Designing a nanobody against a response regulator receiver domain

The target, a response regulator receiver domain protein from Rhodospirillales: MHVQVKIRAASRALRLLVAEDEAVIALGLKQFLLSAGHDVCGIVATADDAVAAAGRLHPDLVLMDIMLRNGDGVDAACSIWEAYRIRSLFMSALDMATQRDRAAAAYPLGFLTKPYRCEDLLSRLEQAACAGIGA

The starting nanobody: QVQLVESGGGSVQAGGSLRLSCAASGVGGSIIVMGWFRQAPGKQREFVAAILLPPTKTYYADSVKGRFTITRDNAKNTMYLQMDSLKPEDTAVYYCNALSFDPRSPLQVYWGQGTQVTVSS

Folding the sequences together gives this model.
């Protein structure tokens, strides 16, 4: 008998781009999101790669760490929205609260404060799907 | 609560081999990813290798592919990095890390204290 807490399957699969410079987190997120029924179409570690990958892969949503190597995740999300009309869900540390005002230009789905629970991420993705993201 | 202890570091001549170990204790949930990173003096920390919980998948930085092998003993929550054909540019402090999964707890990465690897020409 499997004793692990079961992950609720997504009601509709989203194509997700993960922008995260901590490889262990990015790989863990990919595994988790796939098991929940979503697709991870790409993983990038820098803000510039996030912008390039968004244009190349056309994800439904970007999971964007605000603090990326070689760039600013907020600036990247703004560029992605301006160029491709793809929204982002931000992951941020608690001490980054002032980034919310600057991030408004990206038309973000919202913010998850690090460290976040996987069930909270899934809840946000269900809300995005229900609001028509990726339809 | 998760504690990671690296071991197996040391000094070796170029072309030699070392095996690093990373033992995890205090696990309250399942460790779903374990990895190795390294930091040379004056450089940023860089990814080396990672291994996922079964179904097992391994990932390597391009600079170490074919020379390094990551394995995991799930029963002991211990991961190993076999480093062969070592080069002076592999000299660094090697850190292990782990991602513990519990959907009701915050997603958390744990880091070890590091072990020095020195490769002489």
């Amino acid at each position: 008998m499997h004793v692990q807490v079961k992950i609720r399957a997504a009601s509709r699969a989203l194509r997700l781009l993960v922008a995260e410079d901590e490889a262990v987190i990015a790989l863990g997120l990919k595994q988790f999101l796939l098991s929940a029924g979503h697709d991870v179409c790409g993983i990038v570690a820098t803000a510039d790669d996030a912008v390039a990958a968004a244009g190349r892969l056309h994800p439904d949503l970007v999971l964007m760490d605000i603090m990326l190597r070689n760039g600013d995740g907020v600036d990247a999300a703004c560029s992605i929205w301006e160029a491709y009309r793809i929204r982002s869900l931000f992951m941020s540390a608690l001490d980054m609260a002032t980034q919310r005002d600057r991030a408004a230009a990206a038309y973000p789905l919202g913010f998850l404060t690090k460290p976040y629970r996987c069930e909270d991420l899934l809840s946000r993705l269900e809300q995005a799907a229900c609001a028509g993201i990726g339809a | 609560q998760v504690q990671l202890v690296e071991s197996g570091g040391g000094s070796v001549q170029a072309g030699g081999s070392l095996r690093l170990s990373c033992a995890a204790s205090g696990v309250g949930g399942s460790i779903i990813v374990m990895g190795w990173f390294r930091q040379a003096p004056g450089k940023q920390r860089e990814f080396v290798a990672a291994i996922l919980l079964p179904p097992t998948k391994t990932y390597y930085a391009d600079s170490v592919k074919g020379r390094f092998t990551i394995t995991r003993d799930n029963a002991k929550n211990t991961m190993y990095l076999q480093m062969d054909s070592l080069k002076p540019e592999d000299t660094a402090v090697y850190y292990c890390n782990a991602l513990s999964f519990d959907p009701r707890s915050p997603l958390q990465v744990y880091w070890g204290q590091g072990t020095q690897v020195t490769v002489s020409s």

The site combines a largely hydrophobic helical stretch of the target, from Ala23 to Phe32, with the segment running from Pro115 to Leu121. Residues are numbered sequentially along each chain, without an antibody numbering scheme. All structures and binding outcomes here are computed, and none has been checked by experiment. Each variant makes substitutions in the binder and is compared with the template, the best design so far.

1. What happens with histidine in place of Gly35, valine in place of Ala50 and glycine in place of Leu107? The first two positions graze target Val24 and Leu27, respectively. Leu107, in CDR3, packs against target Leu29 and Tyr116 and shares a backbone hydrogen bond with the latter. Predicted binding is far weaker, and no reliable pose emerges. Losing the leucine side chain is a plausible cause, though the other substitutions may contribute.

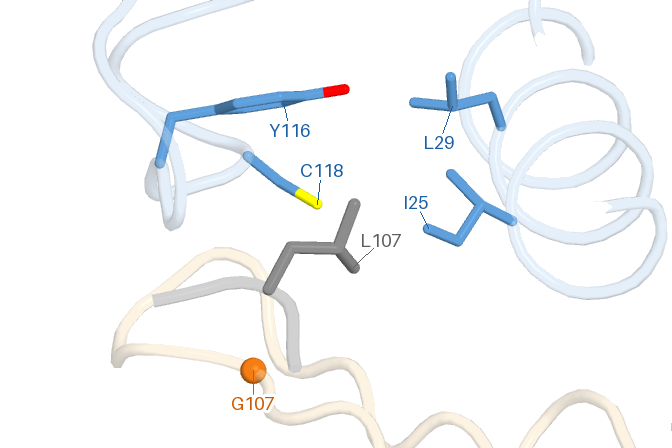
Glycine in place of Leu107, overlaid on the earlier pose near target Leu29 and Tyr116, with the old side chain gray, the new orange and target residues blue. These views use one predicted model apiece and draw its polar contacts as dashes; the text follows the consensus of the predictions, so the two can differ.

2. How does the design fare with isoleucine in place of Phe101 and serine in place of Val109? In CDR3, Phe101 rests on target Ile7, Phe32 and Cys118, and Val109 on target Ile25. The pair is predicted to improve binding and becomes the template. Ile101 trades target Ile7 for Gly28, while Ser109 keeps target Ile25, which binder Leu99 now also reaches. Smaller side chains may let the loop settle better.

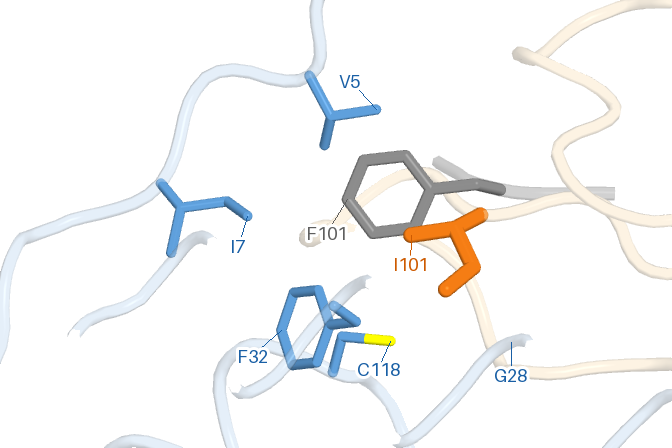
Isoleucine in place of Phe101, with target Ile7, Gly28, Phe32 and Cys118.

3. What about asparagine in place of both Leu52 and Ser105? Leu52, in CDR2, lies against target Leu27 and Gln31, while Ser105 brushes target residues 116 to 118. The result is a large predicted loss. Asn52 scarcely meets its former partners, Asn105 only grazes target Arg117, and binder Pro103 loses its backbone bond to target Glu119. A polar amide probably covers target Leu27 poorly, but either substitution could be responsible.

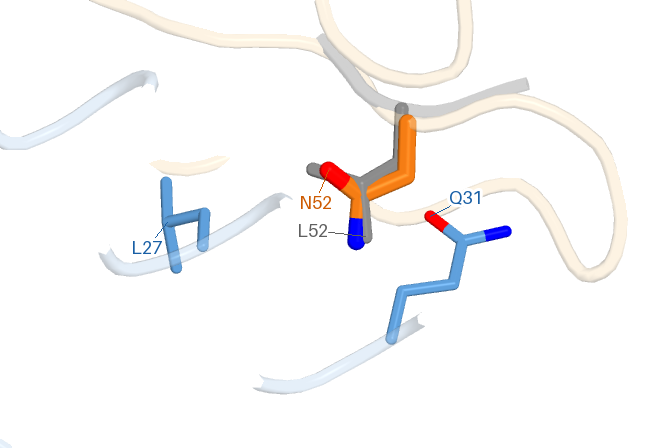
Asparagine in place of Leu52, beside target Leu27 and Gln31.

4. What follows from arginine in place of Tyr59 and alanine in place of Pro106? Tyr59 covers target Leu27, and Pro106 sits against target Pro115. Predicted affinity decreases sharply, and the complex cannot be modelled with confidence. Both substitutions remove a ring from a nonpolar contact, which may explain the loss.

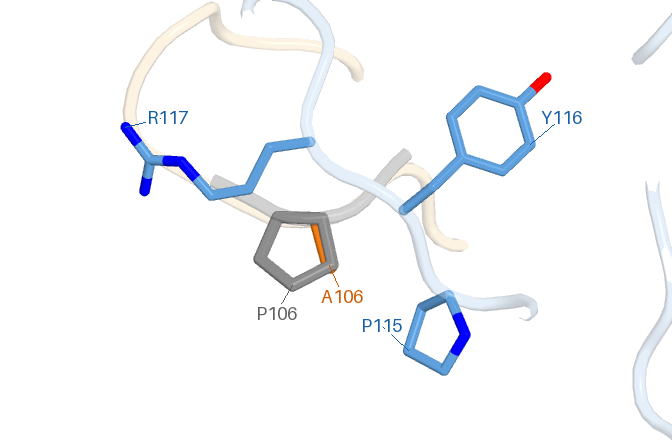
Alanine in place of Pro106, with target Pro115, Tyr116 and Arg117.

5. And threonine in place of Tyr59, with lysine in place of Ile101? The tyrosine contacts target Leu27, and the isoleucine target Gly28, Phe32 and Cys118. This variant is predicted to impair binding severely and has no dependable pose. Lysine would bring charge into a hydrophobic patch, and threonine may be too short to cover target Leu27.

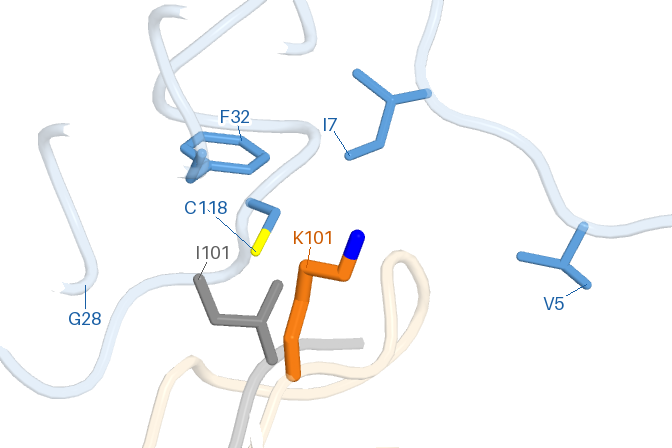
Lysine in place of Ile101, near target Gly28, Phe32 and Cys118.

6. What comes of alanine in place of Val33, tyrosine in place of Ala98 and glutamate in place of Arg104? Val33, in CDR1, packs against target Val24 and Leu27. Ala98 only skims target Val24, and Arg104 target Arg117 and Glu119. Predicted binding is stronger, so this is the new template. The new side chains make little or no target contact, but the backbones of binder Pro54 and Pro55 now hydrogen-bond to target Gln31, and binder Pro103 meets target Phe32. The benefit may be indirect, through repositioned loops.

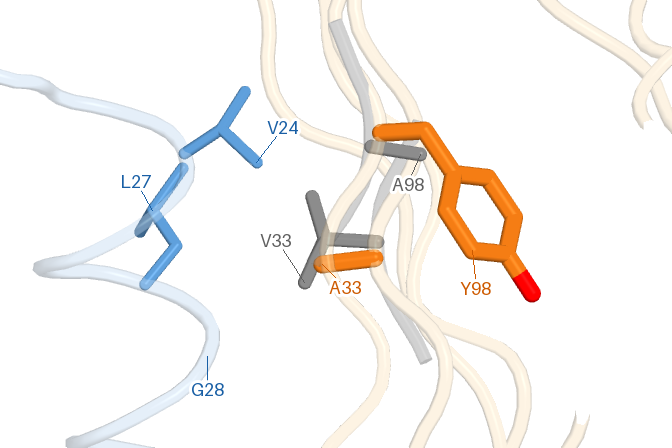
Alanine in place of Val33 and tyrosine in place of Ala98, with target Val24, Leu27 and Gly28.

7. What do leucine in place of Pro55, aspartate in place of Glu104 and isoleucine in place of Pro106 do? Pro55 bonds through its backbone to target Gln31, Glu104 brushes target Arg117, and Pro106 contacts target Pro115. Together they are predicted to diminish binding greatly. Asp104 gains a backbone bond to target Arg117, and Ile106 spreads across target residues 115 to 117, yet binder positions 54 and 55 both lose their bonds to target Gln31. Pro55 may have been holding CDR2 in shape.

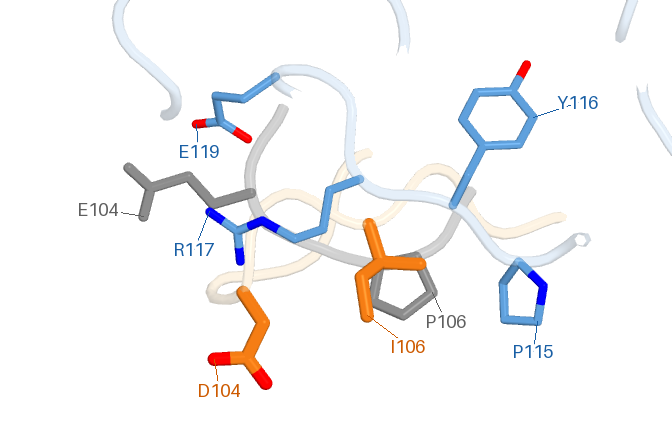
Isoleucine in place of Pro106 and aspartate in place of Glu104, with target Pro115, Arg117 and Glu119.

8. How about proline in place of Leu53 and phenylalanine in place of Ser109? Leu53 lightly touches target Gln31, while Ser109 lies against target Ile25 and, in this template, hydrogen-bonds to target Glu22. Predicted affinity decreases steeply, leaving no trustworthy pose. Phenylalanine cannot make the serine's side-chain bond and may be too bulky, while proline could distort CDR2.

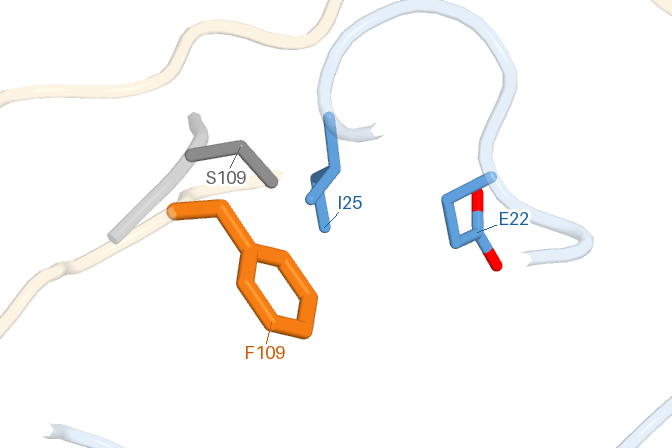
Phenylalanine in place of Ser109, beside target Glu22 and Ile25.

9. What is the effect of alanine in place of Pro54 and arginine in place of Leu99? Pro54 makes a backbone bond to target Gln31, and Leu99 nestles against target Val24 and Ile25. A large predicted loss follows, with the pose left uncertain. Burying a charge against those hydrocarbon side chains is likely costly, and a looser CDR2 may add to it.

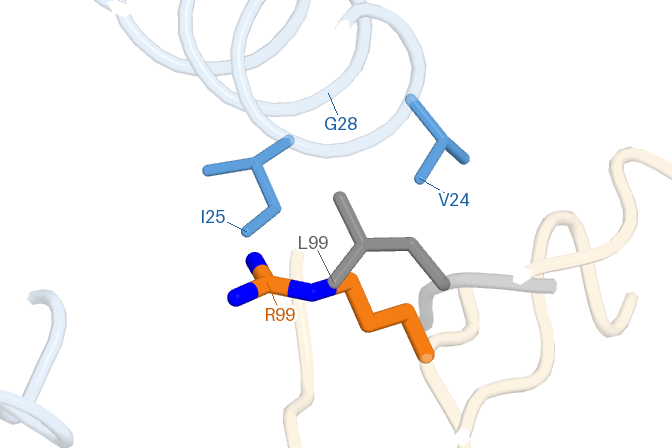
Arginine in place of Leu99, near target Val24, Ile25 and Gly28.

10. What changes with glutamine in place of Ile31 and phenylalanine in place of Asn97? Binder Ile31 leans on target Gln31 and Phe32, and Asn97 on target Val24. Predicted binding is much weaker. The new glutamine only skims target Phe32 and Ser35. Phe97 keeps target Val24, but binder Leu107 loses target Cys118 and binder Ser109 loses target Ile25. The ring may displace CDR3 while the glutamine weakens CDR1 packing.

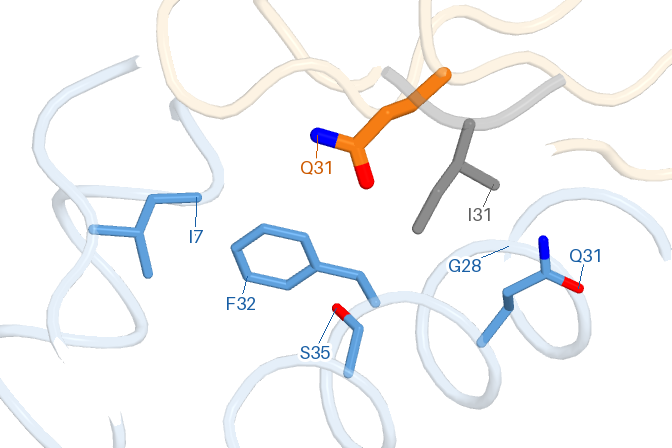
Glutamine in place of binder Ile31, with target Gln31, Phe32 and Ser35.

11. What does proline in place of Asp102 do on its own? This CDR3 aspartate has no lasting contact with the target. The substitution is predicted to impair binding heavily. Pro102 makes no steady contact either, but neighboring Pro103 loses its packing against target Phe32 and its backbone bonds to target Cys118 and Glu119. Proline probably forces a loop shape that cannot pair with the target's backbone.

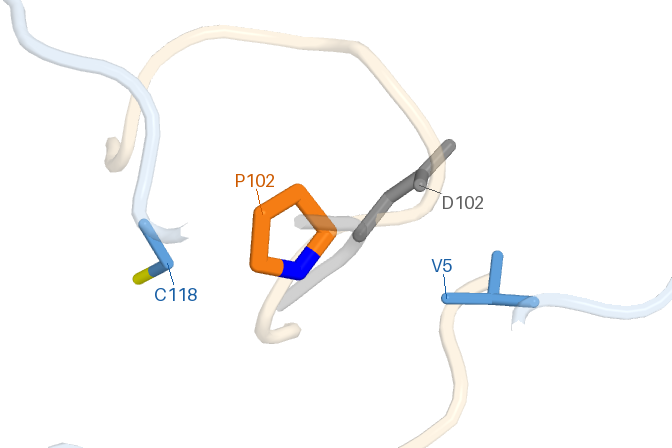
Proline in place of Asp102, with target Val5 and Cys118.

12. What results from phenylalanine in place of Leu99 and tyrosine in place of Pro106? Leu99 contacts target Val24 and Ile25, and Pro106 target Pro115. The pair is predicted to boost binding and is carried forward as the template. Phe99 spans target Ile25, Gly28 and Leu29, Tyr106 covers target residues 115 to 117, and binder Arg45 forms a salt bridge with target Glu22. Binder Leu53 replaces Pro54 in bonding to target Gln31. Broader aromatic packing is a likely reason, though neither substitution can be credited alone.

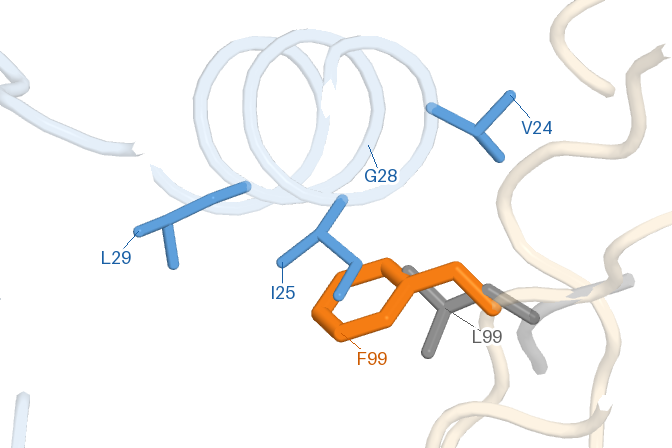
Phenylalanine in place of Leu99, with target Val24, Ile25, Gly28 and Leu29.

13. What happens with valine in place of Phe99? The ring lies across target Ile25, Gly28 and Leu29. Predicted affinity decreases. Val99 reaches target Val24 and Ile25 but misses Gly28 and Leu29, and binder Arg45 loses its salt bridge. Target Gly28 has no side chain, so it presumably leaves a hollow that a ring fills better than valine.

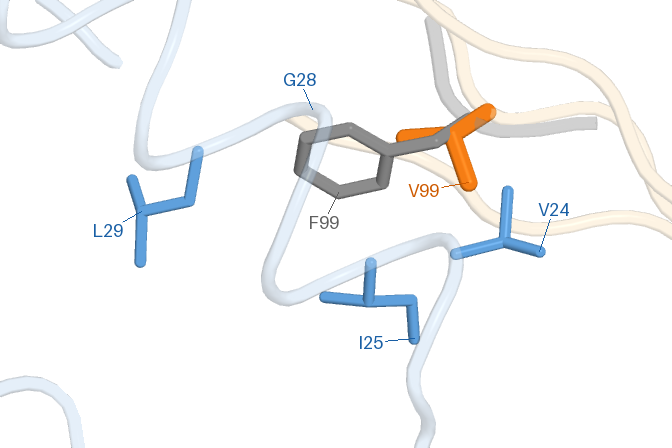
Valine in place of Phe99, with target Val24, Ile25, Gly28 and Leu29.

14. How does threonine in place of Leu107 fare? In this template, the leucine packs against target Tyr116 and Cys118 and pairs with the Tyr116 backbone. The predicted loss is large. Thr107 retains both interactions with target Tyr116 but lets go of Cys118, and binder Phe99 slips off target Leu29. The backbone bond seems insufficient without a sizable hydrophobic side chain.

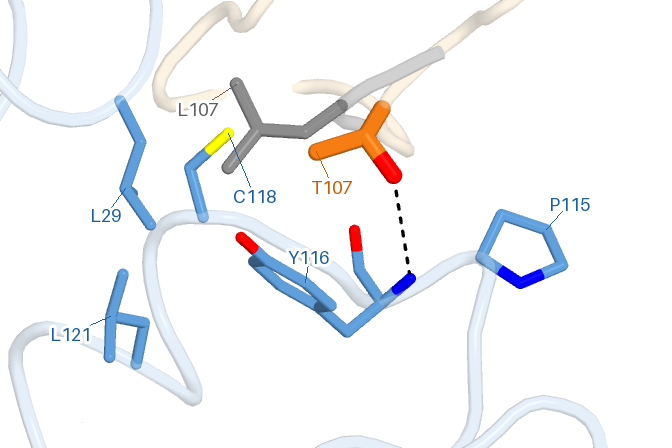
Threonine in place of Leu107, near target Leu29, Tyr116 and Cys118.

15. And phenylalanine in place of Leu107? The leucine again starts against target Tyr116 and Cys118, with its backbone bond to Tyr116. This brings a predicted gain, and the variant becomes the template. Phe107 preserves those interactions and extends to target Leu29, Phe32 and Leu121, while binder Ile101 regains target Cys118. The ring appears to fill a hydrophobic pocket that leucine only partly occupies.

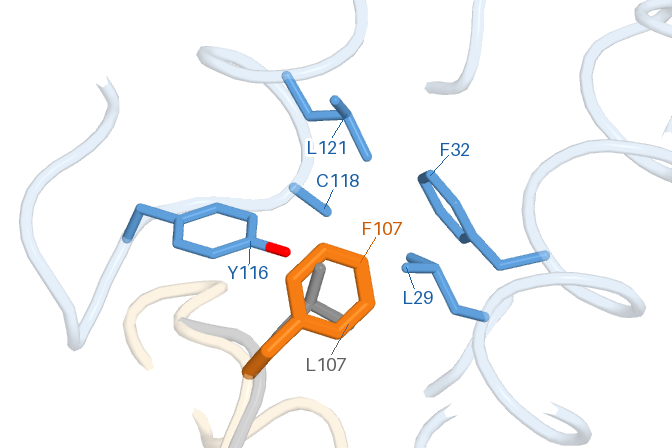
Phenylalanine in place of Leu107, among target Leu29, Phe32, Tyr116, Cys118 and Leu121.

The best design overall is variant 15: QVQLVESGGGSVQAGGSLRLSCAASGVGGSIIAMGWFRQAPGKQREFVAAILLPPTKTYYADSVKGRFTITRDNAKNTMYLQMDSLKPEDTAVYYCNYFSIDPESYFQSYWGQGTQVTVSS

It carries Ala33, Tyr98, Phe99, Ile101, Glu104, Tyr106, Phe107 and Ser109. Its interface is modelled with confidence, and its predicted binding is far stronger than the starting nanobody's.

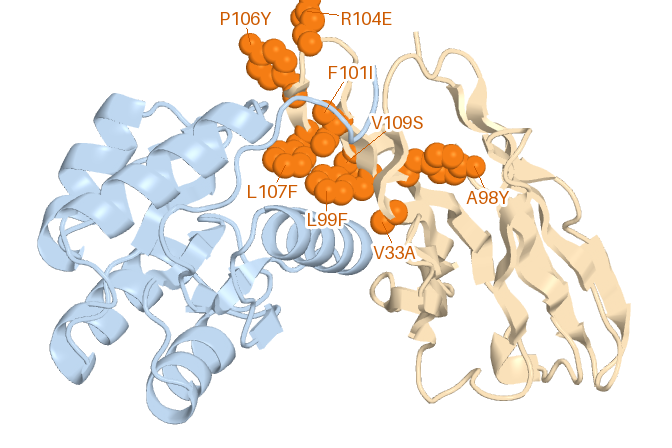
The final complex, with the target pale blue, the binder pale orange and side chains that differ from the start as orange spheres.

What does this target want from a binder? The predictions favor hydrophobic packing from CDR3, most clearly phenylalanine at 107, in the pocket around target Leu29, Phe32 and Leu121, and at 99, over target Gly28. Less certain, because they arrive with other substitutions, are isoleucine at 101, tyrosine at 106 and a small residue at 109. The favored designs keep binder Leu52 and Tyr59 on target Leu27, and framework Phe37 and Phe47 on target Val24 and Ala23. Backbone hydrogen bonds from CDR2 to target Gln31 and from CDR3 to target residues 116 to 118 complete the fit, along with the salt bridge from binder Arg45 to target Glu22.

The predictions disfavor smaller side chains at binder positions 99 and 107, and proline at 102. Combined substitutions also caution against charge at 99 or 101, polar replacements at 31, 52 or 59, bulk at 97 or 109, and adding or removing prolines in CDR2.